# Redesigning a nanobody against a DUF7684 domain-containing protein

The target is a DUF7684 domain-containing protein from Pseudomonadota.

Target sequence: MKKIVLLSNKKYSAESEDFLLSLINQGCELICFVGLDCESWEEAMDELAIGDGSNPKYITTTSHPAESLDEVINMAKHMKTGGSNNINVIEV

Starting nanobody, with both chains numbered straight along the sequence shown: QVQLQESGGGLVQAGGSLRLSCAASGTIDNIRYMGWYRQAPGKERELVAGIYRDGRIIYADSVKGRFTISRDNAKNTVYLQMNSLKPEDTAVYYCAVFARGGGYRTSLSPYWGQGTQVTVSS

The two are predicted to dock like this:
């Protein structure tokens, strides 16, 4: 899954860390966070992508506290990635 | 664009102390992580210590208990206090900053300092 729009219905917490790591390991290139606490979800994703900074993963992250899911999906369609243009919408 | 200014390196005897500083300037609104790395001749660059935006700290096992990372968020400056220095700590020390540019459509970017030499004599 290279392009992801993640709709959050809960605050970010450490229990979601393995889930975000799985997205990184699956080759995520773009992830757009929308919904509850989306800025915290974005920050957590950035930190996981950095790791200890020795071998960072280059992932574009965005957060959208004032936009609807449909607005964010439309924006993601127009953002370039290195691979497939398929958008994967995930709700948590 | 981000500029890093490193300082505090030098020559010190084993058992001594040094304090490194790294000040970040430029358009750096969203620093996510600041860290120190080192590279000895013929070796790969390795983590020494890092600090995330939320204050979480990581250390390499080889420096735990001897080195302390800290930061001043108002100055976008990270520090490395190095105590009980050993000859094996001899290396060029690099500051790194992981930050986003302005706007919400930017990628996280690494910025590296030029490095400062730390030499620990026996």

Every structure and every binding outcome described here is computed, and none has been measured.

## Round 1: Y52S + R53G + Y104W

In the binder's second loop, CDR2, Y52 rests against the target's E47, and its side chain hydrogen-bonds to the backbone of G51. Its neighbor R53 only grazes E43 and E47. In CDR3, Y104 lies against H64 and M75. What happens if these become serine, glycine and tryptophan together?

The triple replacement ranks far lower than the starting design, which stays the current lead. The model no longer settles on a placement it can trust, so the new contacts can't be read. Serine and glycine offer much less surface than the residues they replace, which may contribute, but the three effects can't be separated.

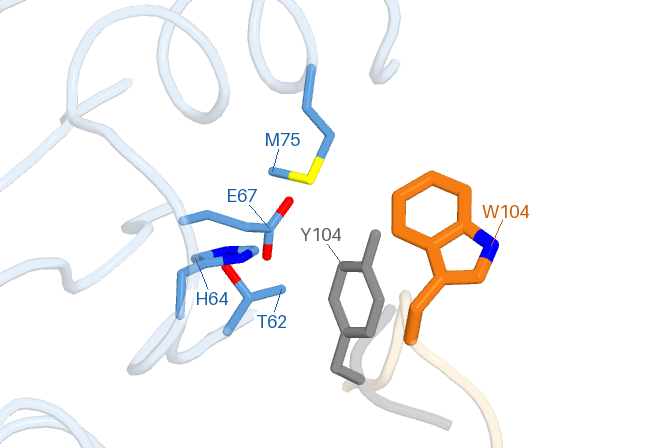
Close-up of Y104W, with the old side chain in gray, the new one in orange and target residues T62, H64, E67 and M75 in blue. Here and below, any dashes link polar atoms that lie close in one sampled model; a bond that most other predictions lack is treated as absent in the text.

## Round 2: I58L

I58, also in CDR2, rests against the target's D52. Does it matter if this side chain becomes leucine, its isomer?

The prediction hardly moves, and the lead stays as it is. L58 keeps the contact with D52. Elsewhere, the binder's Y33 now touches D52 as well, while R32 loses its salt bridge with E42. Leucine and isoleucine match in size and greasiness, which probably explains the tie.

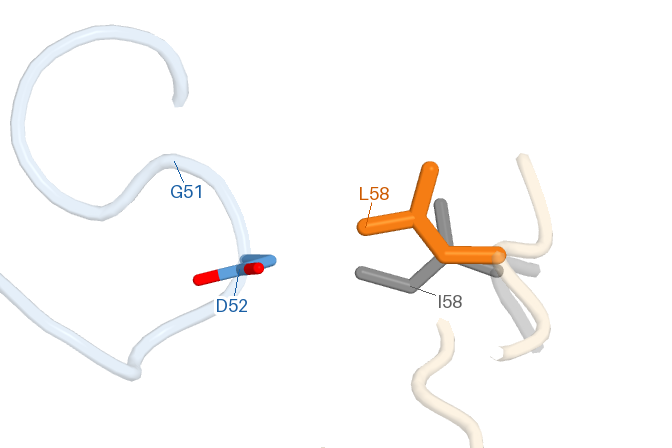
Close-up of I58L beside target residues G51 and D52.

## Round 3: P110N

Near the end of CDR3, P110 sits against the target's Y58. Asparagine brings a polar side chain to the same place. How does the design fare with it?

It comes out level with the current lead, so P110 is kept. N110 still rests against Y58 and adds a hydrogen bond to it. The extra bond earns nothing visible in the ranking, perhaps because a polar side chain also gives up some of its contact with water.

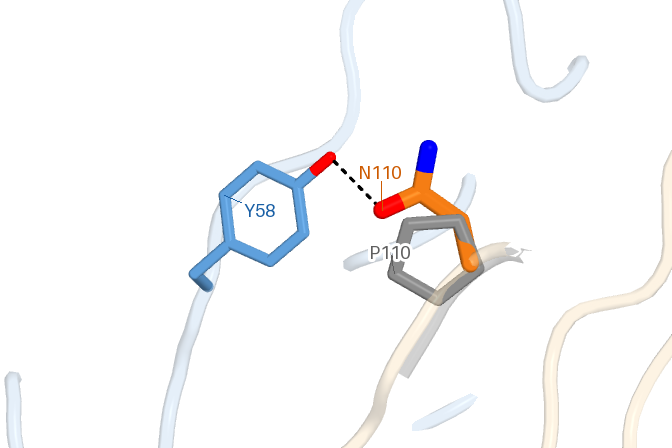
Close-up of P110N beside target residue Y58.

## Round 4: Y33V

Y33 in CDR1 does two jobs: its ring lies against the target's I50, and its side chain hydrogen-bonds to the backbone of D52. What does the model make of valine here?

The modelled interface deteriorates badly, and the lead is unchanged. No dependable placement emerges, so there are no new contacts to interpret. Valine is smaller than tyrosine and can't form a side-chain hydrogen bond, so both jobs are probably compromised.

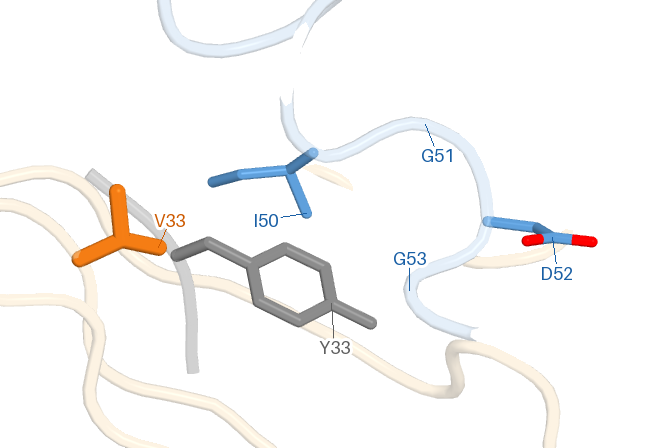
Close-up of Y33V beside target residues I50, G51, D52 and G53.

## Round 5: S107Q

S107, in CDR3, only brushes the target's T60. Glutamine is longer and still polar. Where does that leave the design?

This one comes out ahead in the prediction, and S107Q is carried forward in a new lead. The Q107 side chain hydrogen-bonds to the backbone of Y58 and rests against that residue. The likely reason is reach: glutamine can span a gap that serine can't.

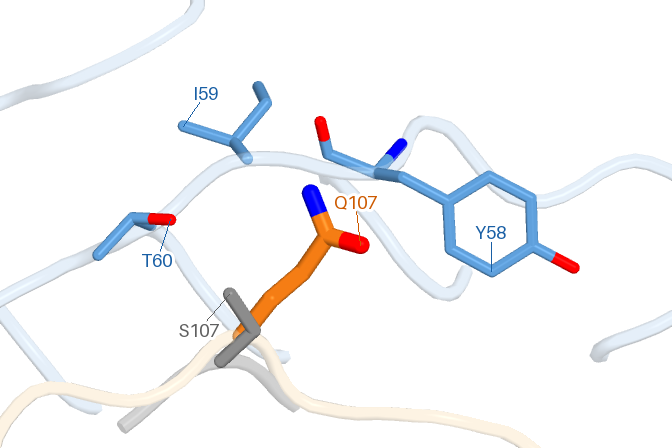
Close-up of S107Q beside target residues Y58, I59 and T60.

## Round 6: Y104R

In the current lead, Y104 no longer has a steady contact with the target. What if this CDR3 position carries arginine instead?

The ranking stays about the same, and Y104 remains for now. R104 does little more than skim the target's T61. A side chain with so little to touch, before or after, would be expected to change little.

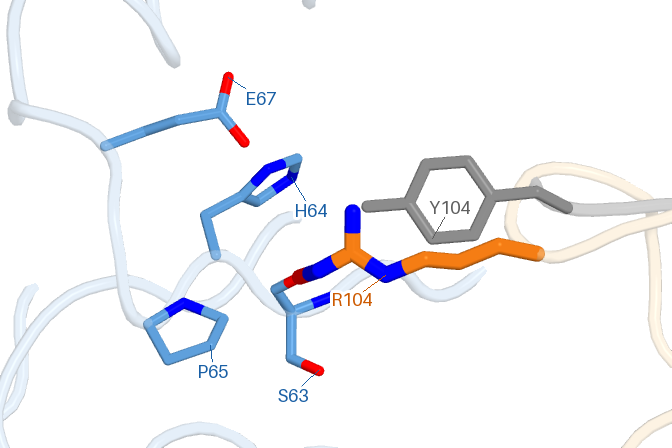
Close-up of Y104R beside target residues S63, H64, P65 and E67.

## Round 7: Y33L

Back in CDR1, Y33 still lies against the target's I50 and hydrogen-bonds to the backbone of D52. Leucine is greasy and larger than valine. Can it stand in for the tyrosine?

The design ranks lower, and the lead holds. L33 keeps its contact with I50 but loses the hydrogen bond to D52, which leucine's side chain can't make. That loss is a plausible cause. Elsewhere, the binder's R32 now touches I50, and R100 gives up a salt bridge with E42.

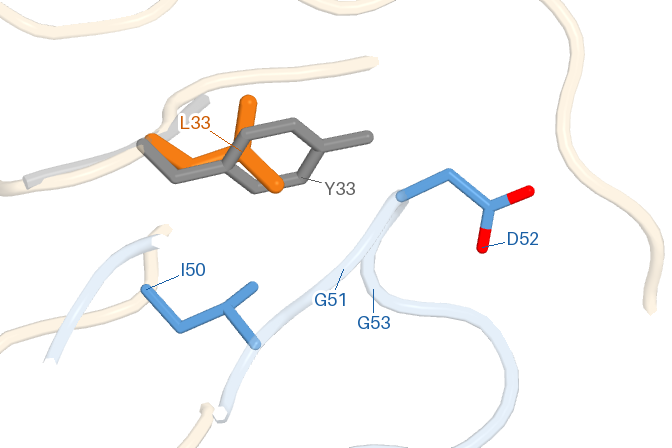
Close-up of Y33L beside target residues I50, G51, D52 and G53.

## Round 8: Y33H + Y52H + D54R

Here Y33 keeps the contacts just described, and Y52 rests against the target's E47 while bonding to the backbone of G51. D54, in CDR2, places a negative charge near the equally negative E47. What do two histidines and an arginine do in their place?

The modelled interface deteriorates, so none of the three is kept. R54 does form a salt bridge with E47 and also touches Y12 and E43. H52 keeps its predecessor's contacts and adds I50. H33, however, holds only I50 and loses the bond to D52. That loss may outweigh the new charge pairing, though the round can't assign blame to one replacement.

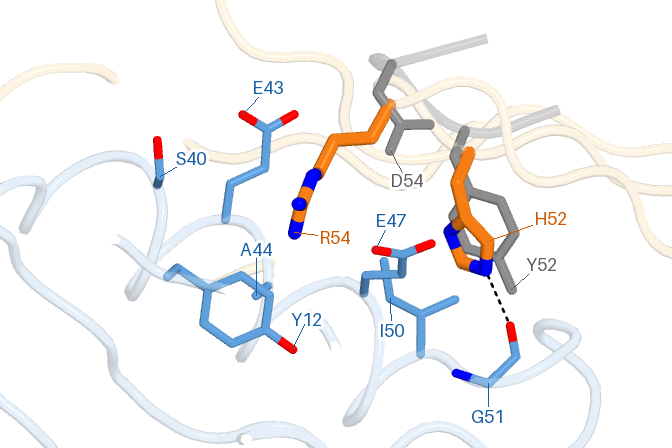
Close-up of Y52H and D54R beside target residues Y12, S40, E43, A44, E47, I50 and G51.

## Round 9: Y33R

Y33 again begins with I50 and the backbone of D52 as its partners. Arginine is long, charged and able to hydrogen-bond. How does it compare?

It ranks far lower, and Y33 stays. The model finds no placement it can stand behind, so R33's contacts remain unknown. One possibility is that a charged side chain sits poorly beside greasy I50.

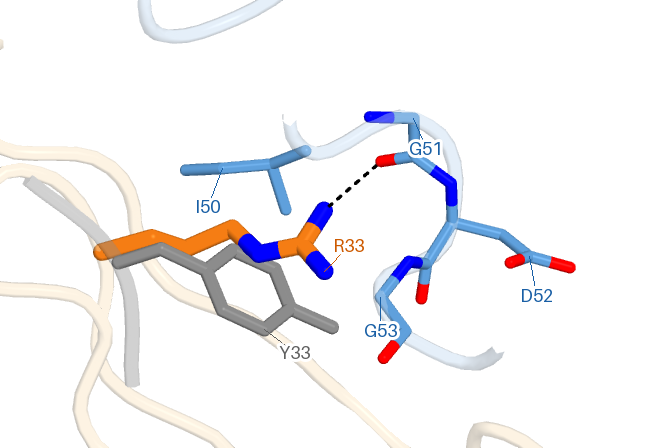
Close-up of Y33R beside target residues I50, G51, D52 and G53.

## Round 10: D54S + R100K + Y104R

D54 still sets its negative charge near the target's E47. R100, in CDR3, forms salt bridges with E42 and D46 and hydrogen-bonds to both the side chain and the backbone of T61. Y104 has no steady partner. What follows when all three are replaced at once?

The design ranks higher, and all three replacements enter the new lead. S54 hydrogen-bonds to E47 through both its side chain and its backbone. K100 keeps every contact R100 had, and R104 still has no steady one. Removing the clash of like charges at position 54 is an attractive explanation, but the trio was never split up.

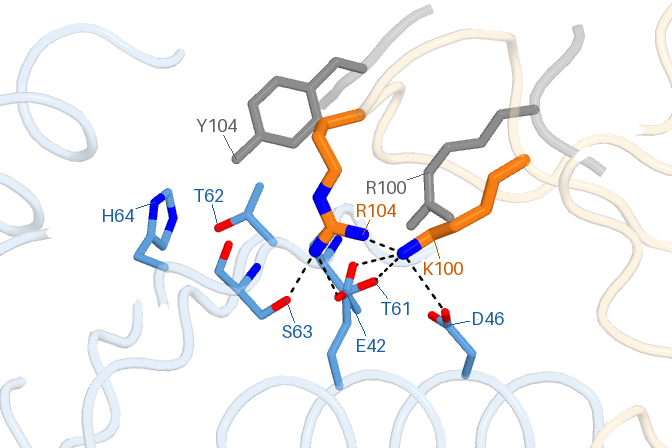
Close-up of R100K and Y104R beside target residues E42, D46, T61, T62, S63 and H64.

## Round 11: K100F

K100 now holds the salt bridges with the target's E42 and D46 and the hydrogen bonds to T61. Would an aromatic ring serve in its place?

The replacement comes out behind in the prediction, and K100 is retained. F100 merely skirts D46, I59 and T60. Phenylalanine has no charge to offer the two acids, and that is probably what costs it. A new salt bridge between the binder's R56 and E47 doesn't make up the difference.

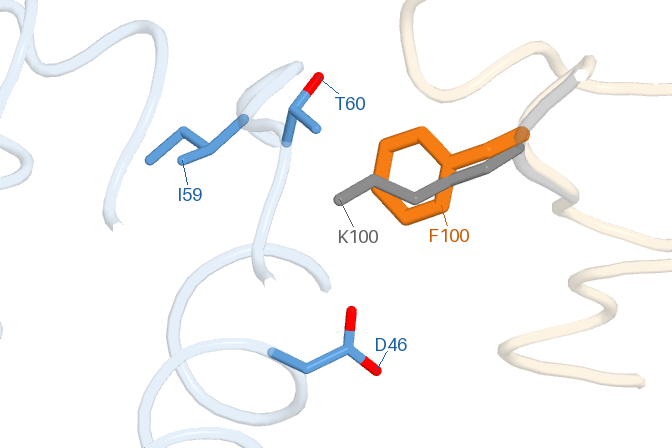
Close-up of K100F beside target residues D46, I59 and T60, with the old binder laid onto the new pose.

## Round 12: Q107S

Q107 hydrogen-bonds to the backbone of the target's Y58 and rests against it. The lead has changed since glutamine arrived. What does a return to serine do now?

Very little: the two designs rank about equally, and Q107 stays. S107 only skims I59 and T60, while the binder's K100 picks up extra contact with D46. Glutamine's earlier advantage doesn't show in this setting, so its contacts with Y58 may matter less than they first seemed to.

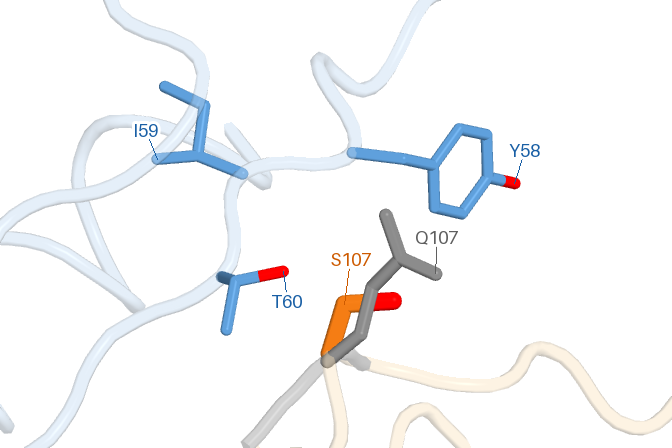
Close-up of Q107S beside target residues Y58, I59 and T60.

## Round 13: Y33R, in the newer lead

Y33 keeps its place against the target's I50 and its bond to the backbone of D52. Arginine has been tried here before, but on a different background. Does the new setting alter the result?

The design again ranks far lower, and Y33 stays. This time the placement can be read, and R33 shows the same contacts as the tyrosine. The contacts therefore don't explain the drop. The cost of placing a charge beside a greasy residue remains a possible reason.

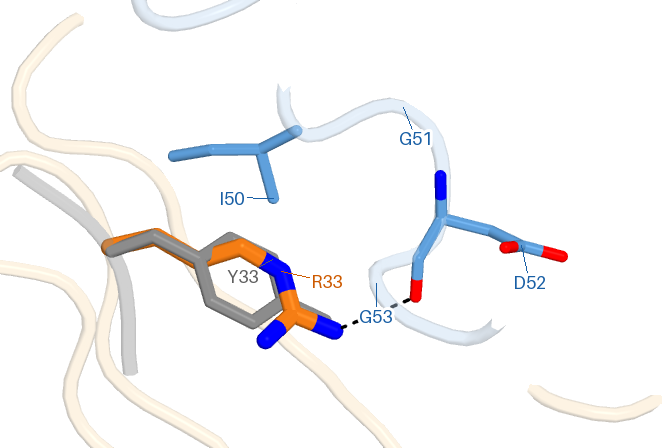
Close-up of Y33R in the newer lead, beside target residues I50, G51, D52 and G53.

## Round 14: Q107P

Q107 is still bonded to the backbone of the target's Y58 and resting against it. What if rigid proline takes over?

There is no real movement in the ranking, and the lead stands. P107 just brushes T60, and a backbone pairing between the binder's T106 and the target's T61 disappears. Meanwhile, the binder's R105 gains contact with M75 and M79. Those gains may offset the losses.

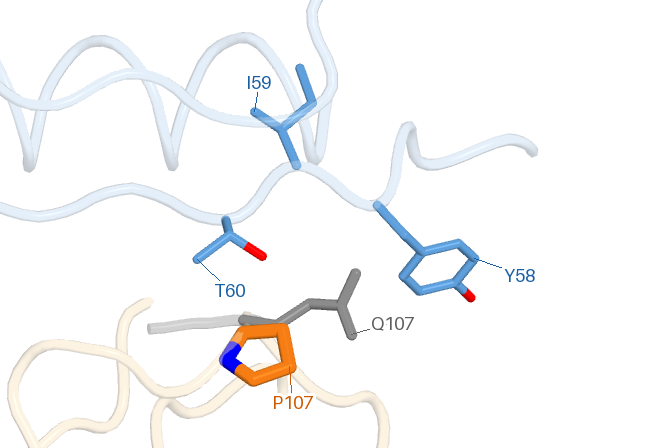
Close-up of Q107P beside target residues Y58, I59 and T60.

## Round 15: R32Y + I58W + K100R

In CDR1, R32 forms salt bridges with the target's E42 and D46. I58 touches D52, and K100 binds E42, D46 and T61. What is the joint effect of tyrosine, tryptophan and arginine?

The modelled interface deteriorates severely, and the lead is untouched. Y32 still rests against D46 but has no charge to pair with it. W58 keeps D52. R100 holds D46 and the T61 side chain but loses E42 and the T61 backbone. Weaker charge pairing with the target's acids is a reasonable suspect, though the replacements can't be judged singly.

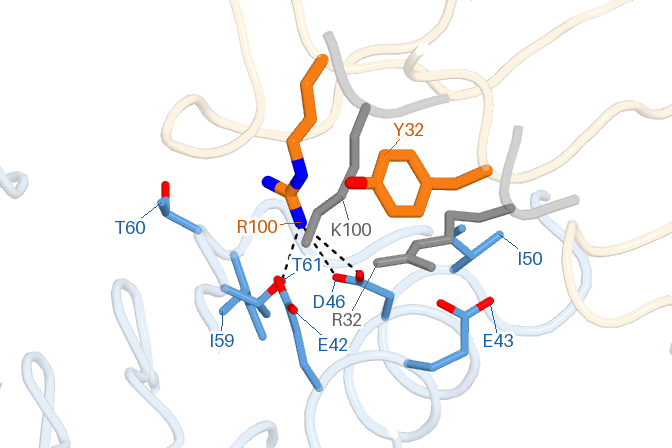
Close-up of R32Y and K100R beside target residues E42, E43, D46, I50, I59, T60 and T61.

## Round 16: R32V + R53W + L108R

R32 pairs with the target's E42 and D46, and R53 now forms a salt bridge with E43. In CDR3, L108 rests against D46 and I50. What if the two arginines turn greasy and the leucine turns charged?

The design ranks lower, and nothing is carried forward. V32 touches D46 and I50, W53 hardly meets E47, and R108 lies against Y58 instead. The salt bridges from positions 32 and 53 are gone, which may well hurt beside so many acids, but the blame is shared among three changes.

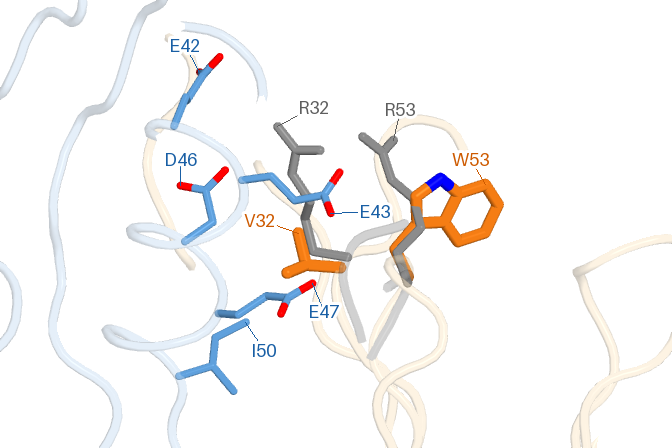
Close-up of R32V and R53W beside target residues E42, E43, D46, E47 and I50.

## Round 17: Q107M

Q107 has the same two links to the target's Y58, one polar and one by simple contact. Methionine is similar in length but can't match the amide's hydrogen bonding. What does the ranking say?

It calls the two about even, and Q107 remains. M107 still rests against Y58 without the hydrogen bond. That bond, then, is probably not decisive here.

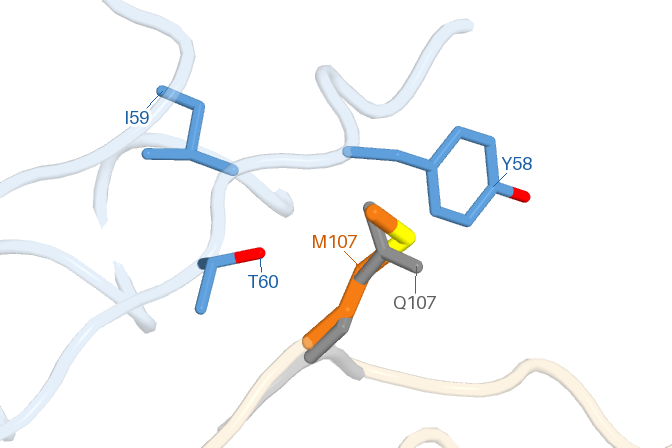
Close-up of Q107M beside target residues Y58, I59 and T60.

## Round 18: R53S

R53, in CDR2, forms a salt bridge with the target's E43. Serine is much shorter and uncharged. How does this replacement fare alone?

It comes out ahead in the prediction, and S53 joins the lead. Its side chain hydrogen-bonds to both E43 and E47. A small hydroxyl group may suit this pair of acids better than a long, flexible arginine.

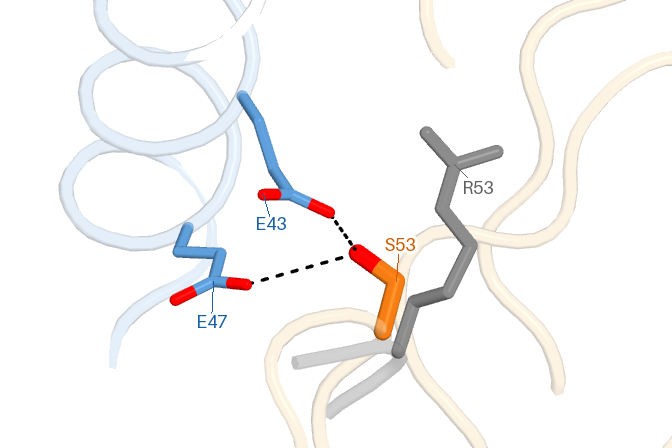
Close-up of R53S beside target residues E43 and E47.

## Round 19: N30I

N30, in CDR1, has no steady contact with the target. What happens when this polar residue becomes isoleucine?

The design ranks higher, and N30I is carried forward. I30 has no steady contact with the target either, so the interface offers no explanation for the gain.

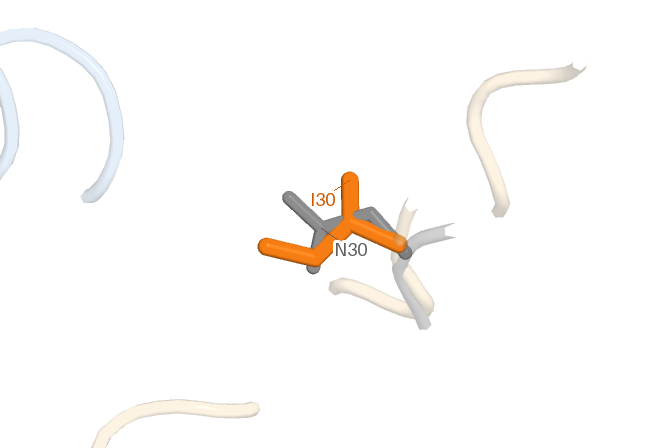
Close-up of N30I, where no target residue is close enough to be drawn.

## The design that results

The last lead is the best overall, and it ranks far above the starting design. It carries N30I, R53S, D54S, R100K, Y104R and S107Q.

Final sequence: QVQLQESGGGLVQAGGSLRLSCAASGTIDIIRYMGWYRQAPGKERELVAGIYSSGRIIYADSVKGRFTISRDNAKNTVYLQMNSLKPEDTAVYYCAVFAKGGGRRTQLSPYWGQGTQVTVSS

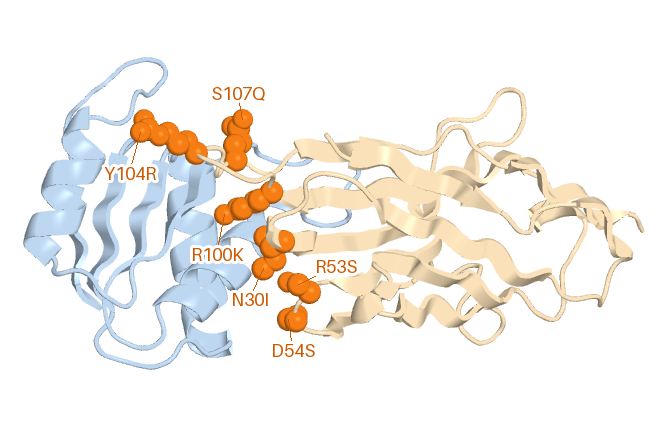
The whole final complex, with the target in pale blue, the binder in pale orange and the side chains that differ from the start as orange spheres.

## What this target wants from a binder

The predictions favor a binder that answers the target's acidic helix, E42, E43, D46 and E47, with positive charge and small polar groups. Position 100 wants a basic side chain: phenylalanine alone ranks lower, while lysine against arginine was never tested in isolation. R32 looks valuable for the same reason, though it was replaced only in combinations.

Position 33 gives the clearest lesson. Tyrosine meets both I50 and the backbone of D52, and valine, leucine and arginine each rank lower on their own. Histidine did so only in company.

In CDR2, serine at 53 is favored over arginine. Serine at 54 removes a negative charge facing E47, but shares its credit with two other replacements. Y52 and L108 are best kept, with some doubt, since both were changed only within losing combinations.

Other positions are more forgiving. Leucine matches isoleucine at 58, and asparagine matches proline at 110. Position 107 accepts glutamine, serine, proline or methionine in the later lead. Isoleucine at 30 is favored for reasons the contacts don't show.

What to avoid, then, is losing the tyrosine at 33, removing the positive charge at 100, or setting a negative charge against the acidic helix.